# Swapping residues in a nanobody against a bacterial nucleotidyltransferase domain protein

The target was a bacterial protein containing a polymerase beta nucleotidyltransferase domain. Its site comprised a helix bearing acidic and hydrophobic side chains, the loop after it, and an adjoining strand. The binder was a nanobody (VHH).

Target sequence: MKVEDKKNGLTDQTIKKIQKVFENNRKIESVYLYGSRAKGNYRNGSDIDLTIKNSNVSYSDILKIETELDDLMTPYTIDLSIFEKIENDQLIAHINQLDVEFYKKEGN

Starting nanobody: QWQLVESGGGLVQAGGSLRLSCTASGFTGIYGRSGWYRQTAGNEREWVAFINSNGNTNYADSVKGRFTISRDNAKNTVYLQMNSLKPEDTAVYYCATKVRPRGVLPPSPRYWGQGTPVTVSS

Modelled complex:
Amino acid sequence: MKVEDKKNGLTDQTIKKIQKVFENNRKIESVYLYGSRAKGNYRNGSDIDLTIKNSNVSYSDILKIETELDDLMTPYTIDLSIFEKIENDQLIAHINQLDVEFYKKEGN
Amino acid sequence: QWQLVESGGGLVQAGGSLRLSCTASGFTGIYGRSGWYRQTAGNEREWVAFINSNGNTNYADSVKGRFTISRDNAKNTVYLQMNSLKPEDTAVYYCATKVRPRGVLPPSPRYWGQGTPVTVSS
Repeated sequence: MKVEDKKNGLTDQTIKKIQKVFENNRKIESVYLYGSRAKGNYRNGSDIDLTIKNSNVSYSDILKIETELDDLMTPYTIDLSIFEKIENDQLIAHINQLDVEFYKKEGN
Repeated sequence: QWQLVESGGGLVQAGGSLRLSCTASGFTGIYGRSGWYRQTAGNEREWVAFINSNGNTNYADSVKGRFTISRDNAKNTVYLQMNSLKPEDTAVYYCATKVRPRGVLPPSPRYWGQGTPVTVSS
């Protein structure tokens, strides 16, 4: 399921701004939405919970992405994680079951 | 030793003011945004305000125009000035800040203080 096709409380403009940050880093293969916005029980200040998946990014890449996301000045806190480093099995299953694709590199 | 400590809460009459402080102490650097959140019993924590690494700010609609977030980088402290307080502002207030202690790898973790209670009486 693509993020544009699920009600998540974000405007298309906000989604596109965030997607552009990931598009500008060519090592990013995919990013998934989870948490309340993926479940549909979000509130007006809810975080945007994102996880980078199947991507060969360095730690310097992650720092640059965090800075660029912060600079967007969205009214939301964007919480970034690396999917392959998540240890909570219930969370891993939740992310895979919801399958809410926030970004996928062109040609994947 | 790393600590994030809130202070400045208390009891105040409606229409009054309080200034909350959140001080990061120990071997620290603040990276990314800092924010204030609040929680009432039995409810989920709600976002109140943030200040990003560049000093730009944003607020929840319920507090806009009444609350001001600021940061003093020399003191490693984030403030929340709360004016025109209402009974519905009663909550435990938490600060959260992204810090990366030396040697901790990104993504930068977000740390929380222990909370400071605020009660606004009518």

All structures and binding outcomes came from computational prediction, and none was measured experimentally. Numbering runs sequentially along each chain, without an antibody scheme. Each trial began from the best design so far, called the parent sequence.

## Trial 1: Arg33

The first swap was arginine 33 to aspartate, in CDR1. The arginine had formed a salt bridge with target Asp70 and a hydrogen bond to the backbone of target Tyr76. The swap was predicted to be severely damaging. No reliable binding pose emerged, probably because a negative charge now faced Asp70.

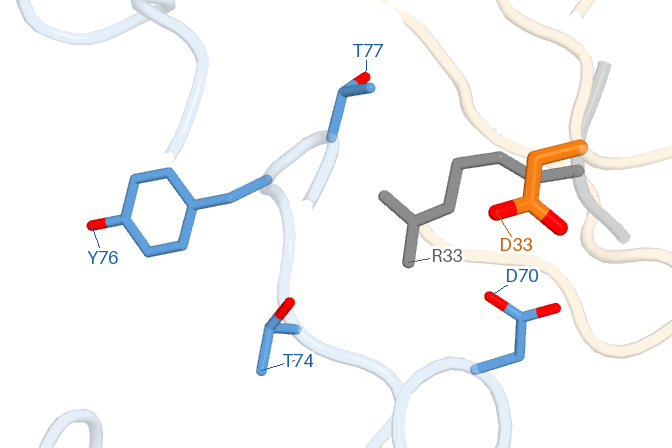
Arginine 33 to aspartate, with the old side chain gray, the new one orange, and target Asp70, Thr74, Tyr76 and Thr77 blue. Each close-up shows one of several predicted models, with close polar atoms joined by dashes; a bond that most other predictions lack is treated as absent in the text.

## Trial 2: Asn52

Asparagine 52 to arginine changed a CDR2 residue that hydrogen-bonded to the target's Asp70 backbone and rested against Asp70 and Met73. This was predicted to be highly damaging. The nanobody could not be placed with confidence, suggesting too little room for a long side chain.

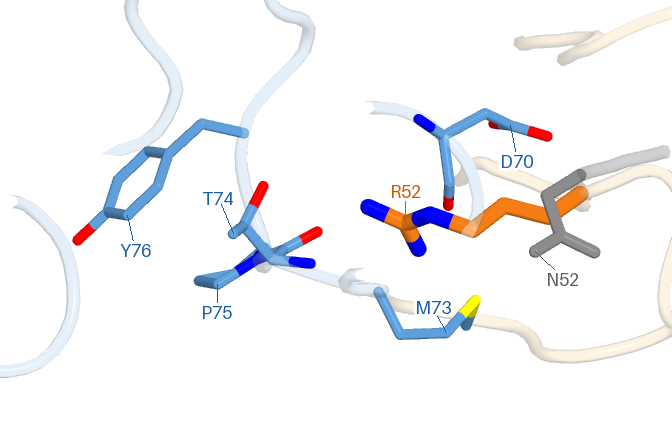
Asparagine 52 to arginine, overlaid on the parent's pose beside target Asp70 and Met73 through Tyr76.

## Trial 3: Asn52 and Ser108

Asparagine 52 to lysine was paired with serine 108 to lysine. Asn52 had met target Asp70 and Met73, while Ser108 in CDR3 had hydrogen-bonded to target Glu66 through its backbone and side chain. The pair was predicted to be severely damaging. Despite the nearby acids, the lysines yielded no dependable pose. Crowding at position 52 was plausible, but neither swap was tested alone.

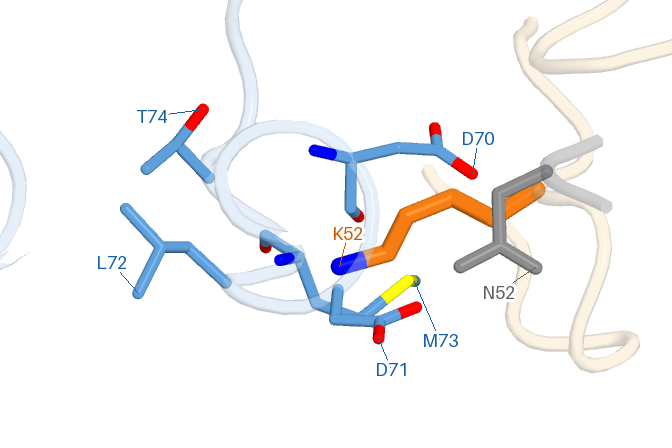
Asparagine 52 to lysine, overlaid on the parent's pose beside target Asp70 through Thr74.

## Trial 4: Asn54

Asparagine 54 to arginine replaced a CDR2 residue that hydrogen-bonded to target Asp71. The swap was predicted to be advantageous and entered the parent sequence. Arg54 lay against Asp71 and formed a salt bridge with it, and framework Glu44 gained another with target Arg43. Pairing opposite charges likely offered more than the neutral amide had.

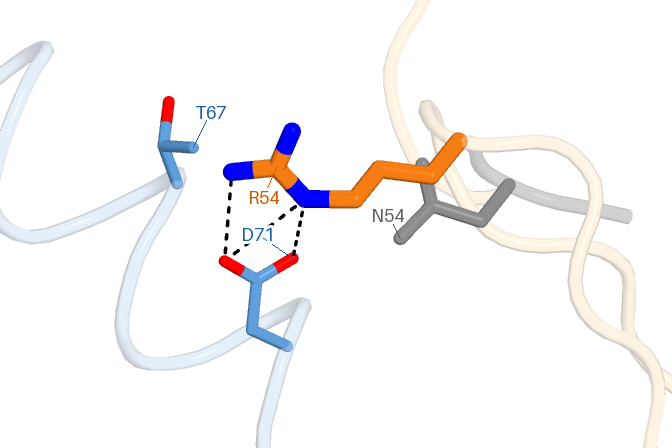
Asparagine 54 to arginine, with target Thr67 and Asp71.

## Trial 5: Ser108

Serine 108 to proline altered the CDR3 residue hydrogen-bonded to target Glu66. It was predicted to be damaging. Pro108 made no consistent contact, and binder Pro107 came away from target Ile62. Proline has neither a backbone NH nor a hydroxyl to donate a hydrogen bond, which probably explained the loss.

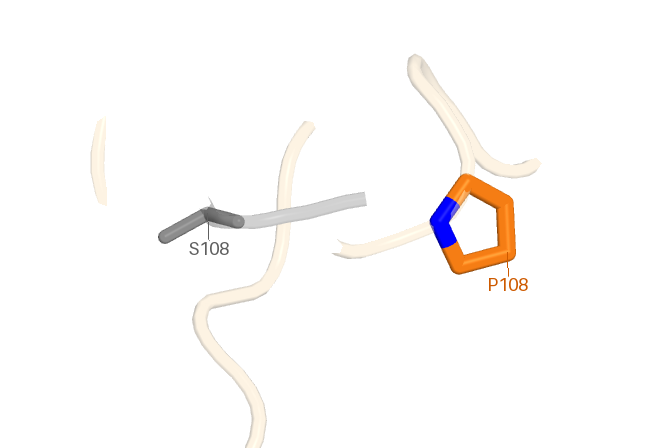
Serine 108 to proline, with the old binder overlaid on the new pose and no target residue near enough to draw.

## Trial 6: Asn52 and Ser53

This trial combined asparagine 52 to tyrosine with serine 53 to aspartate. Both original CDR2 residues had hydrogen-bonded to target Asp70, and Asn52 also touched target Met73. Together the swaps were predicted to be highly damaging, leaving no credible pose. The ring's bulk, repulsion between aspartates, or both could have been responsible.

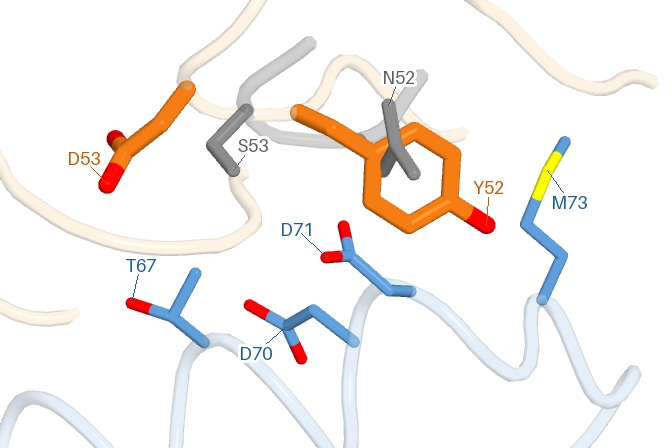
Asparagine 52 to tyrosine and serine 53 to aspartate, with target Thr67, Asp70, Asp71 and Met73.

## Trial 7: Lys98

Lysine 98 to arginine changed a CDR3 residue that only grazed target Glu66 and Ile78. The swap was predicted to be damaging. Arg98 formed salt bridges with target Glu66 and Asp70 and bonded to the Ile78 backbone, but binder Asn52 and Ser53 lost hydrogen bonds to Asp70. The new contacts may have disturbed a more valuable CDR2 network.

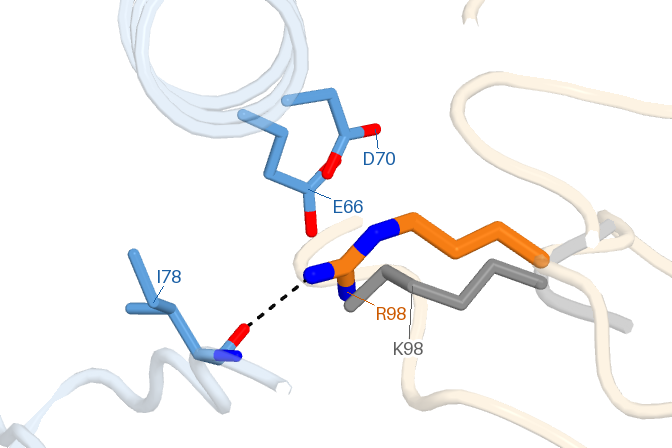
Lysine 98 to arginine, with target Glu66, Asp70 and Ile78.

## Trial 8: Arg100

Next came arginine 100 to tryptophan, at a CDR3 position resting on target Leu63. This was predicted to be damaging. Trp100 still touched Leu63 and binder Lys98 gained a salt bridge to target Glu66, but binder Asn52 and Ser108 lost hydrogen bonds. The rigid ring may have unsettled the interface without adding useful packing.

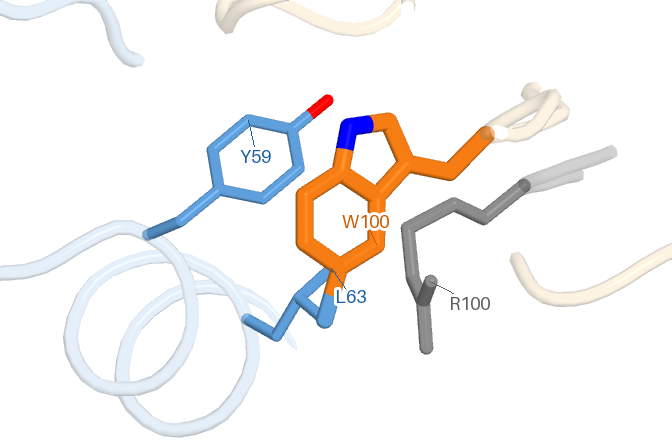
Arginine 100 to tryptophan, with target Tyr59 and Leu63.

## Trial 9: Phe50

Phenylalanine 50 to methionine replaced a CDR2 ring lying against target Met73 and Thr74. The change was predicted to be damaging. Met50 merely brushed Thr74, and framework Tyr37 and Glu44 lost their bonds to target Thr77 and Arg43, respectively. The broad ring probably supported this target loop better than a flexible chain could.

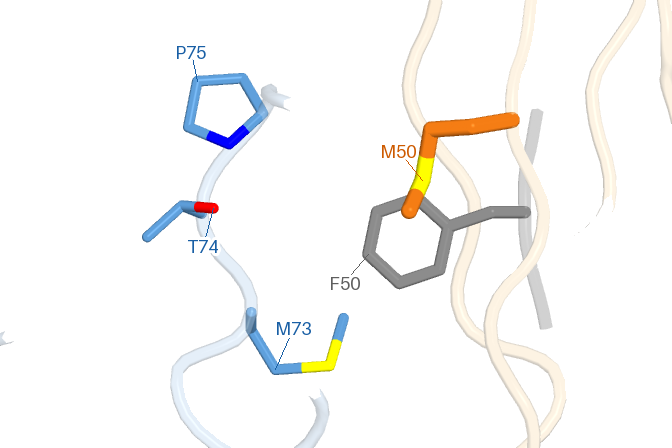
Phenylalanine 50 to methionine, with target Met73, Thr74 and Pro75.

## Trial 10: Asn52

Asparagine 52 to histidine revisited the residue touching target Asp70 and Met73. The swap was predicted to be severely damaging, and no trustworthy pose was found. As with arginine, a larger side chain apparently could not reproduce the small amide's fit against the target backbone.

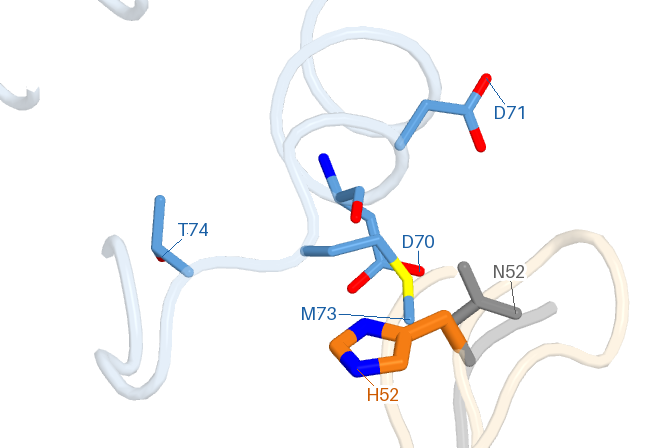
Asparagine 52 to histidine, with target Asp70, Asp71, Met73 and Thr74.

## Trial 11: Pro106

Proline 106 to methionine changed a CDR3 residue nestled against target Tyr59, Ile62 and Leu63. It was predicted to be advantageous and joined Arg54 in the parent sequence.

The pose shifted, leaving Met106 only skimming target Leu80, Ser81 and Lys85. Binder Arg100 gained packing against target Tyr59, a salt bridge with Glu66 and a hydrogen bond to the Leu80 backbone, while binder Tyr37 and Pro107 lost contacts. The benefit likely came from letting the loop rearrange once proline's constraint was gone.

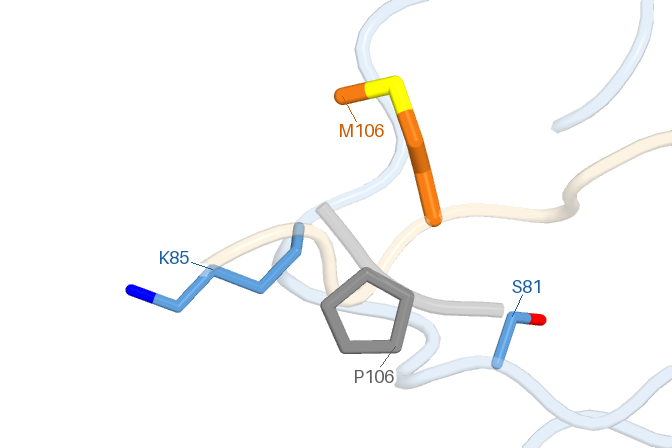
Proline 106 to methionine, with the old binder overlaid on the new pose beside target Ser81 and Lys85.

## Trial 12: Pro101 and Gly103

Proline 101 to leucine accompanied glycine 103 to valine in CDR3. The Pro101 backbone had hydrogen-bonded to target Tyr59, which Gly103 touched lightly. The pair was predicted to be highly damaging. Neither new residue kept a lasting target contact. Proline and glycine both have unusual backbone preferences, so either swap might have reshaped the loop.

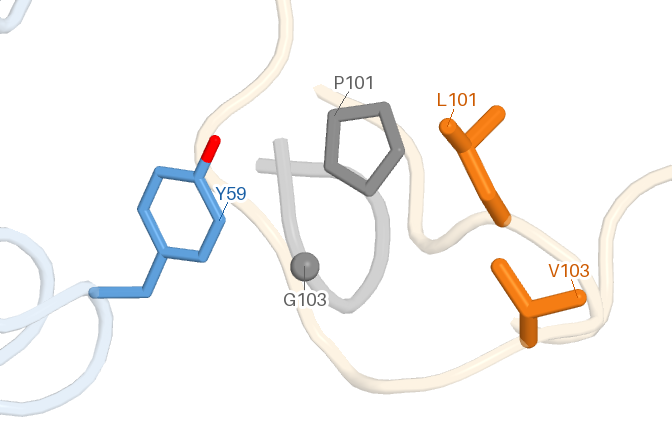
Proline 101 to leucine and glycine 103 to valine, with target Tyr59.

## Trial 13: Arg102 and Gly103

Arginine 102 to valine and glycine 103 to isoleucine changed CDR3 residues that both grazed target Tyr59. This was predicted to be severely damaging. Val102 still brushed Tyr59, but Ile103 had no stable contact, and binder Arg100 and Pro101 lost their hydrogen bonds to target Leu80 and Tyr59. Branched side chains may have distorted the loop, though the separate effects were unresolved.

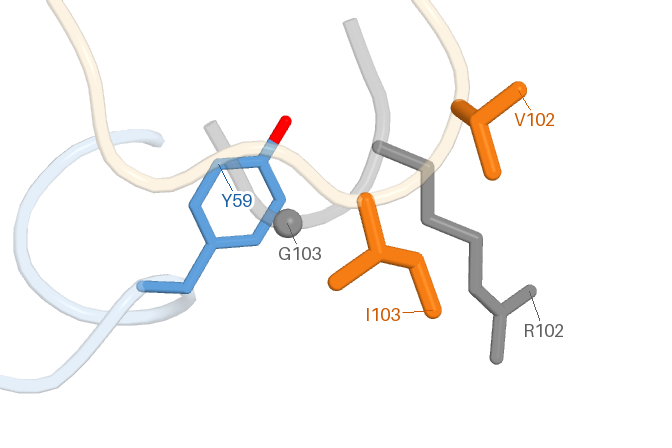
Arginine 102 to valine and glycine 103 to isoleucine, with target Tyr59.

## Trial 14: Ser53

Serine 53 to valine altered a CDR2 residue whose backbone bonded to target Asp70. The swap was predicted to be tolerated, with essentially no change, and the parent sequence kept serine. Val53 retained the bond, and binder Arg33 gained one to the Asp70 backbone. A main-chain contact probably left some freedom in the side chain.

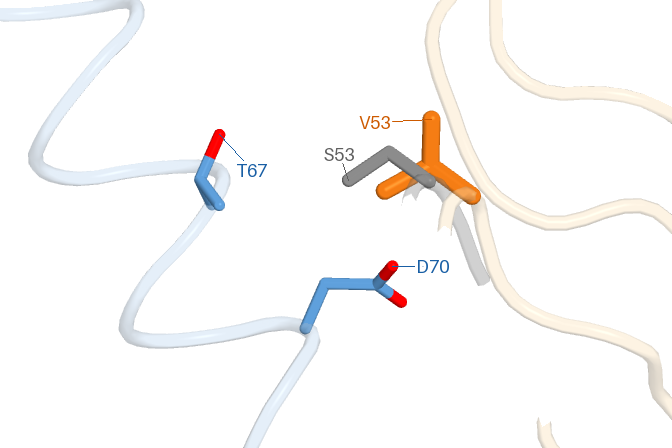
Serine 53 to valine, with target Thr67 and Asp70.

## Trial 15: Asn56 and Met106

Asparagine 56 to arginine in CDR2 came with methionine 106 to glycine in CDR3. Asn56 had rested on target Met73, and Met106 had skimmed target Leu80, Ser81 and Lys85. The combination was predicted to be advantageous, and both swaps entered the parent sequence.

Arg56 kept the Met73 contact and added a salt bridge to target Asp71 and a hydrogen bond to its backbone. Binder Asn52 also bonded to Asp71, while Gly106 made only faint contact. Charge pairing, loop flexibility or both may have helped, as neither swap was isolated.

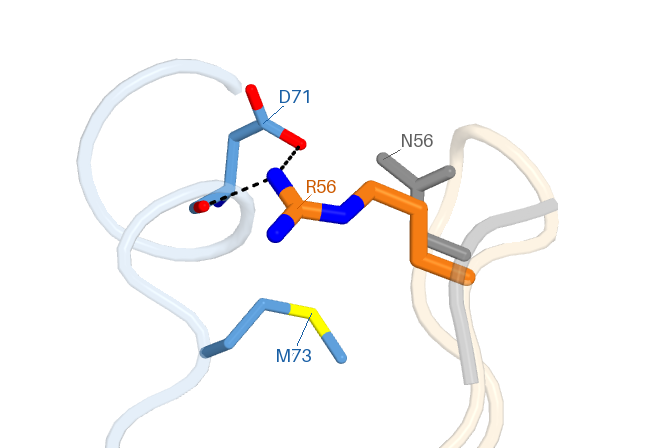
Asparagine 56 to arginine, with target Asp71 and Met73.

## Trial 16: Arg33 and Gly103

Arginine 33 to tryptophan was combined with glycine 103 to tryptophan. Arg33 had paired with target Asp70 and bonded to the Thr74 and Tyr76 backbones, while Gly103 grazed target Tyr59. The pair was predicted to be highly damaging. The rings lay against Asp70 and Tyr59, respectively, but Arg33's polar bonds vanished, along with binder Ser53's bonds to Asp70 and binder Arg56's salt bridge. Added packing apparently could not replace that network, although either swap could have contributed.

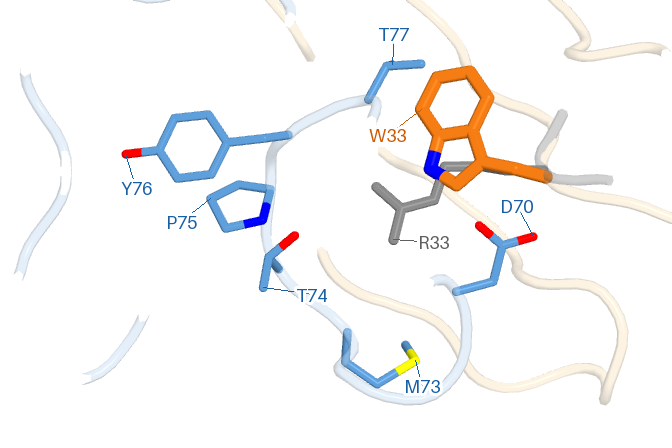
Arginine 33 to tryptophan, with target Asp70 and Met73 through Thr77.

## The resulting design

The best design came from trial 15 and was predicted to bind far better than the start. Its net changes were asparagine 54 to arginine, asparagine 56 to arginine and proline 106 to glycine, and its interface was modelled with confidence.

Final nanobody: QWQLVESGGGLVQAGGSLRLSCTASGFTGIYGRSGWYRQTAGNEREWVAFINSRGRTNYADSVKGRFTISRDNAKNTVYLQMNSLKPEDTAVYYCATKVRPRGVLGPSPRYWGQGTPVTVSS

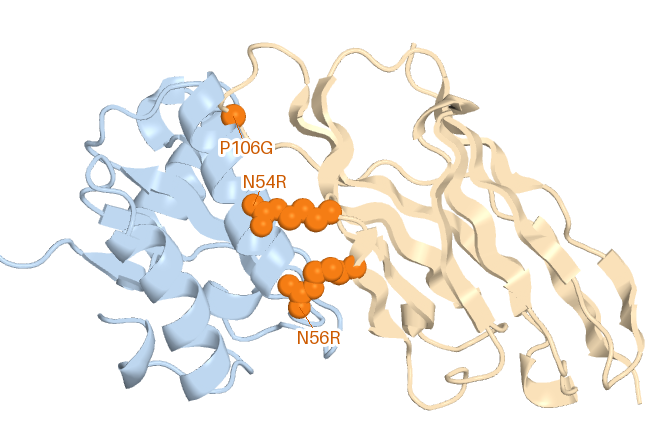
The whole final complex, with the target pale blue, the binder pale orange and side chains that differ from the start as orange spheres.

## What the predictions favored

The predictions favored a polar network around target Asp70 and Asp71. On the binder, this meant arginine at 33 facing Asp70, arginines at 54 and 56 facing Asp71, and a compact asparagine at 52. Position 53 accepted serine or valine, and phenylalanine was preferred to methionine at 50, beside target Met73.

In CDR3, they favored lysine at 98 and a non-proline residue at 106, with Arg100 reaching target Tyr59, Glu66 and Leu80. In the final model, binder Leu105 and Pro107 covered hydrophobic target residues including Ile62, Ile82 and Leu91, and binder Glu44 and Arg110 paired with target Arg43 and Asp47, though none of these positions was varied.

The predictions argued against an acid at binder position 33, larger residues at 52, tryptophan at 100 and proline at 108. Gly103 seemed safest kept, although it was only ever replaced alongside another swap. Extra positive charge was favored where it reached a target acid while leaving the hydrogen bonds around Asp70 intact.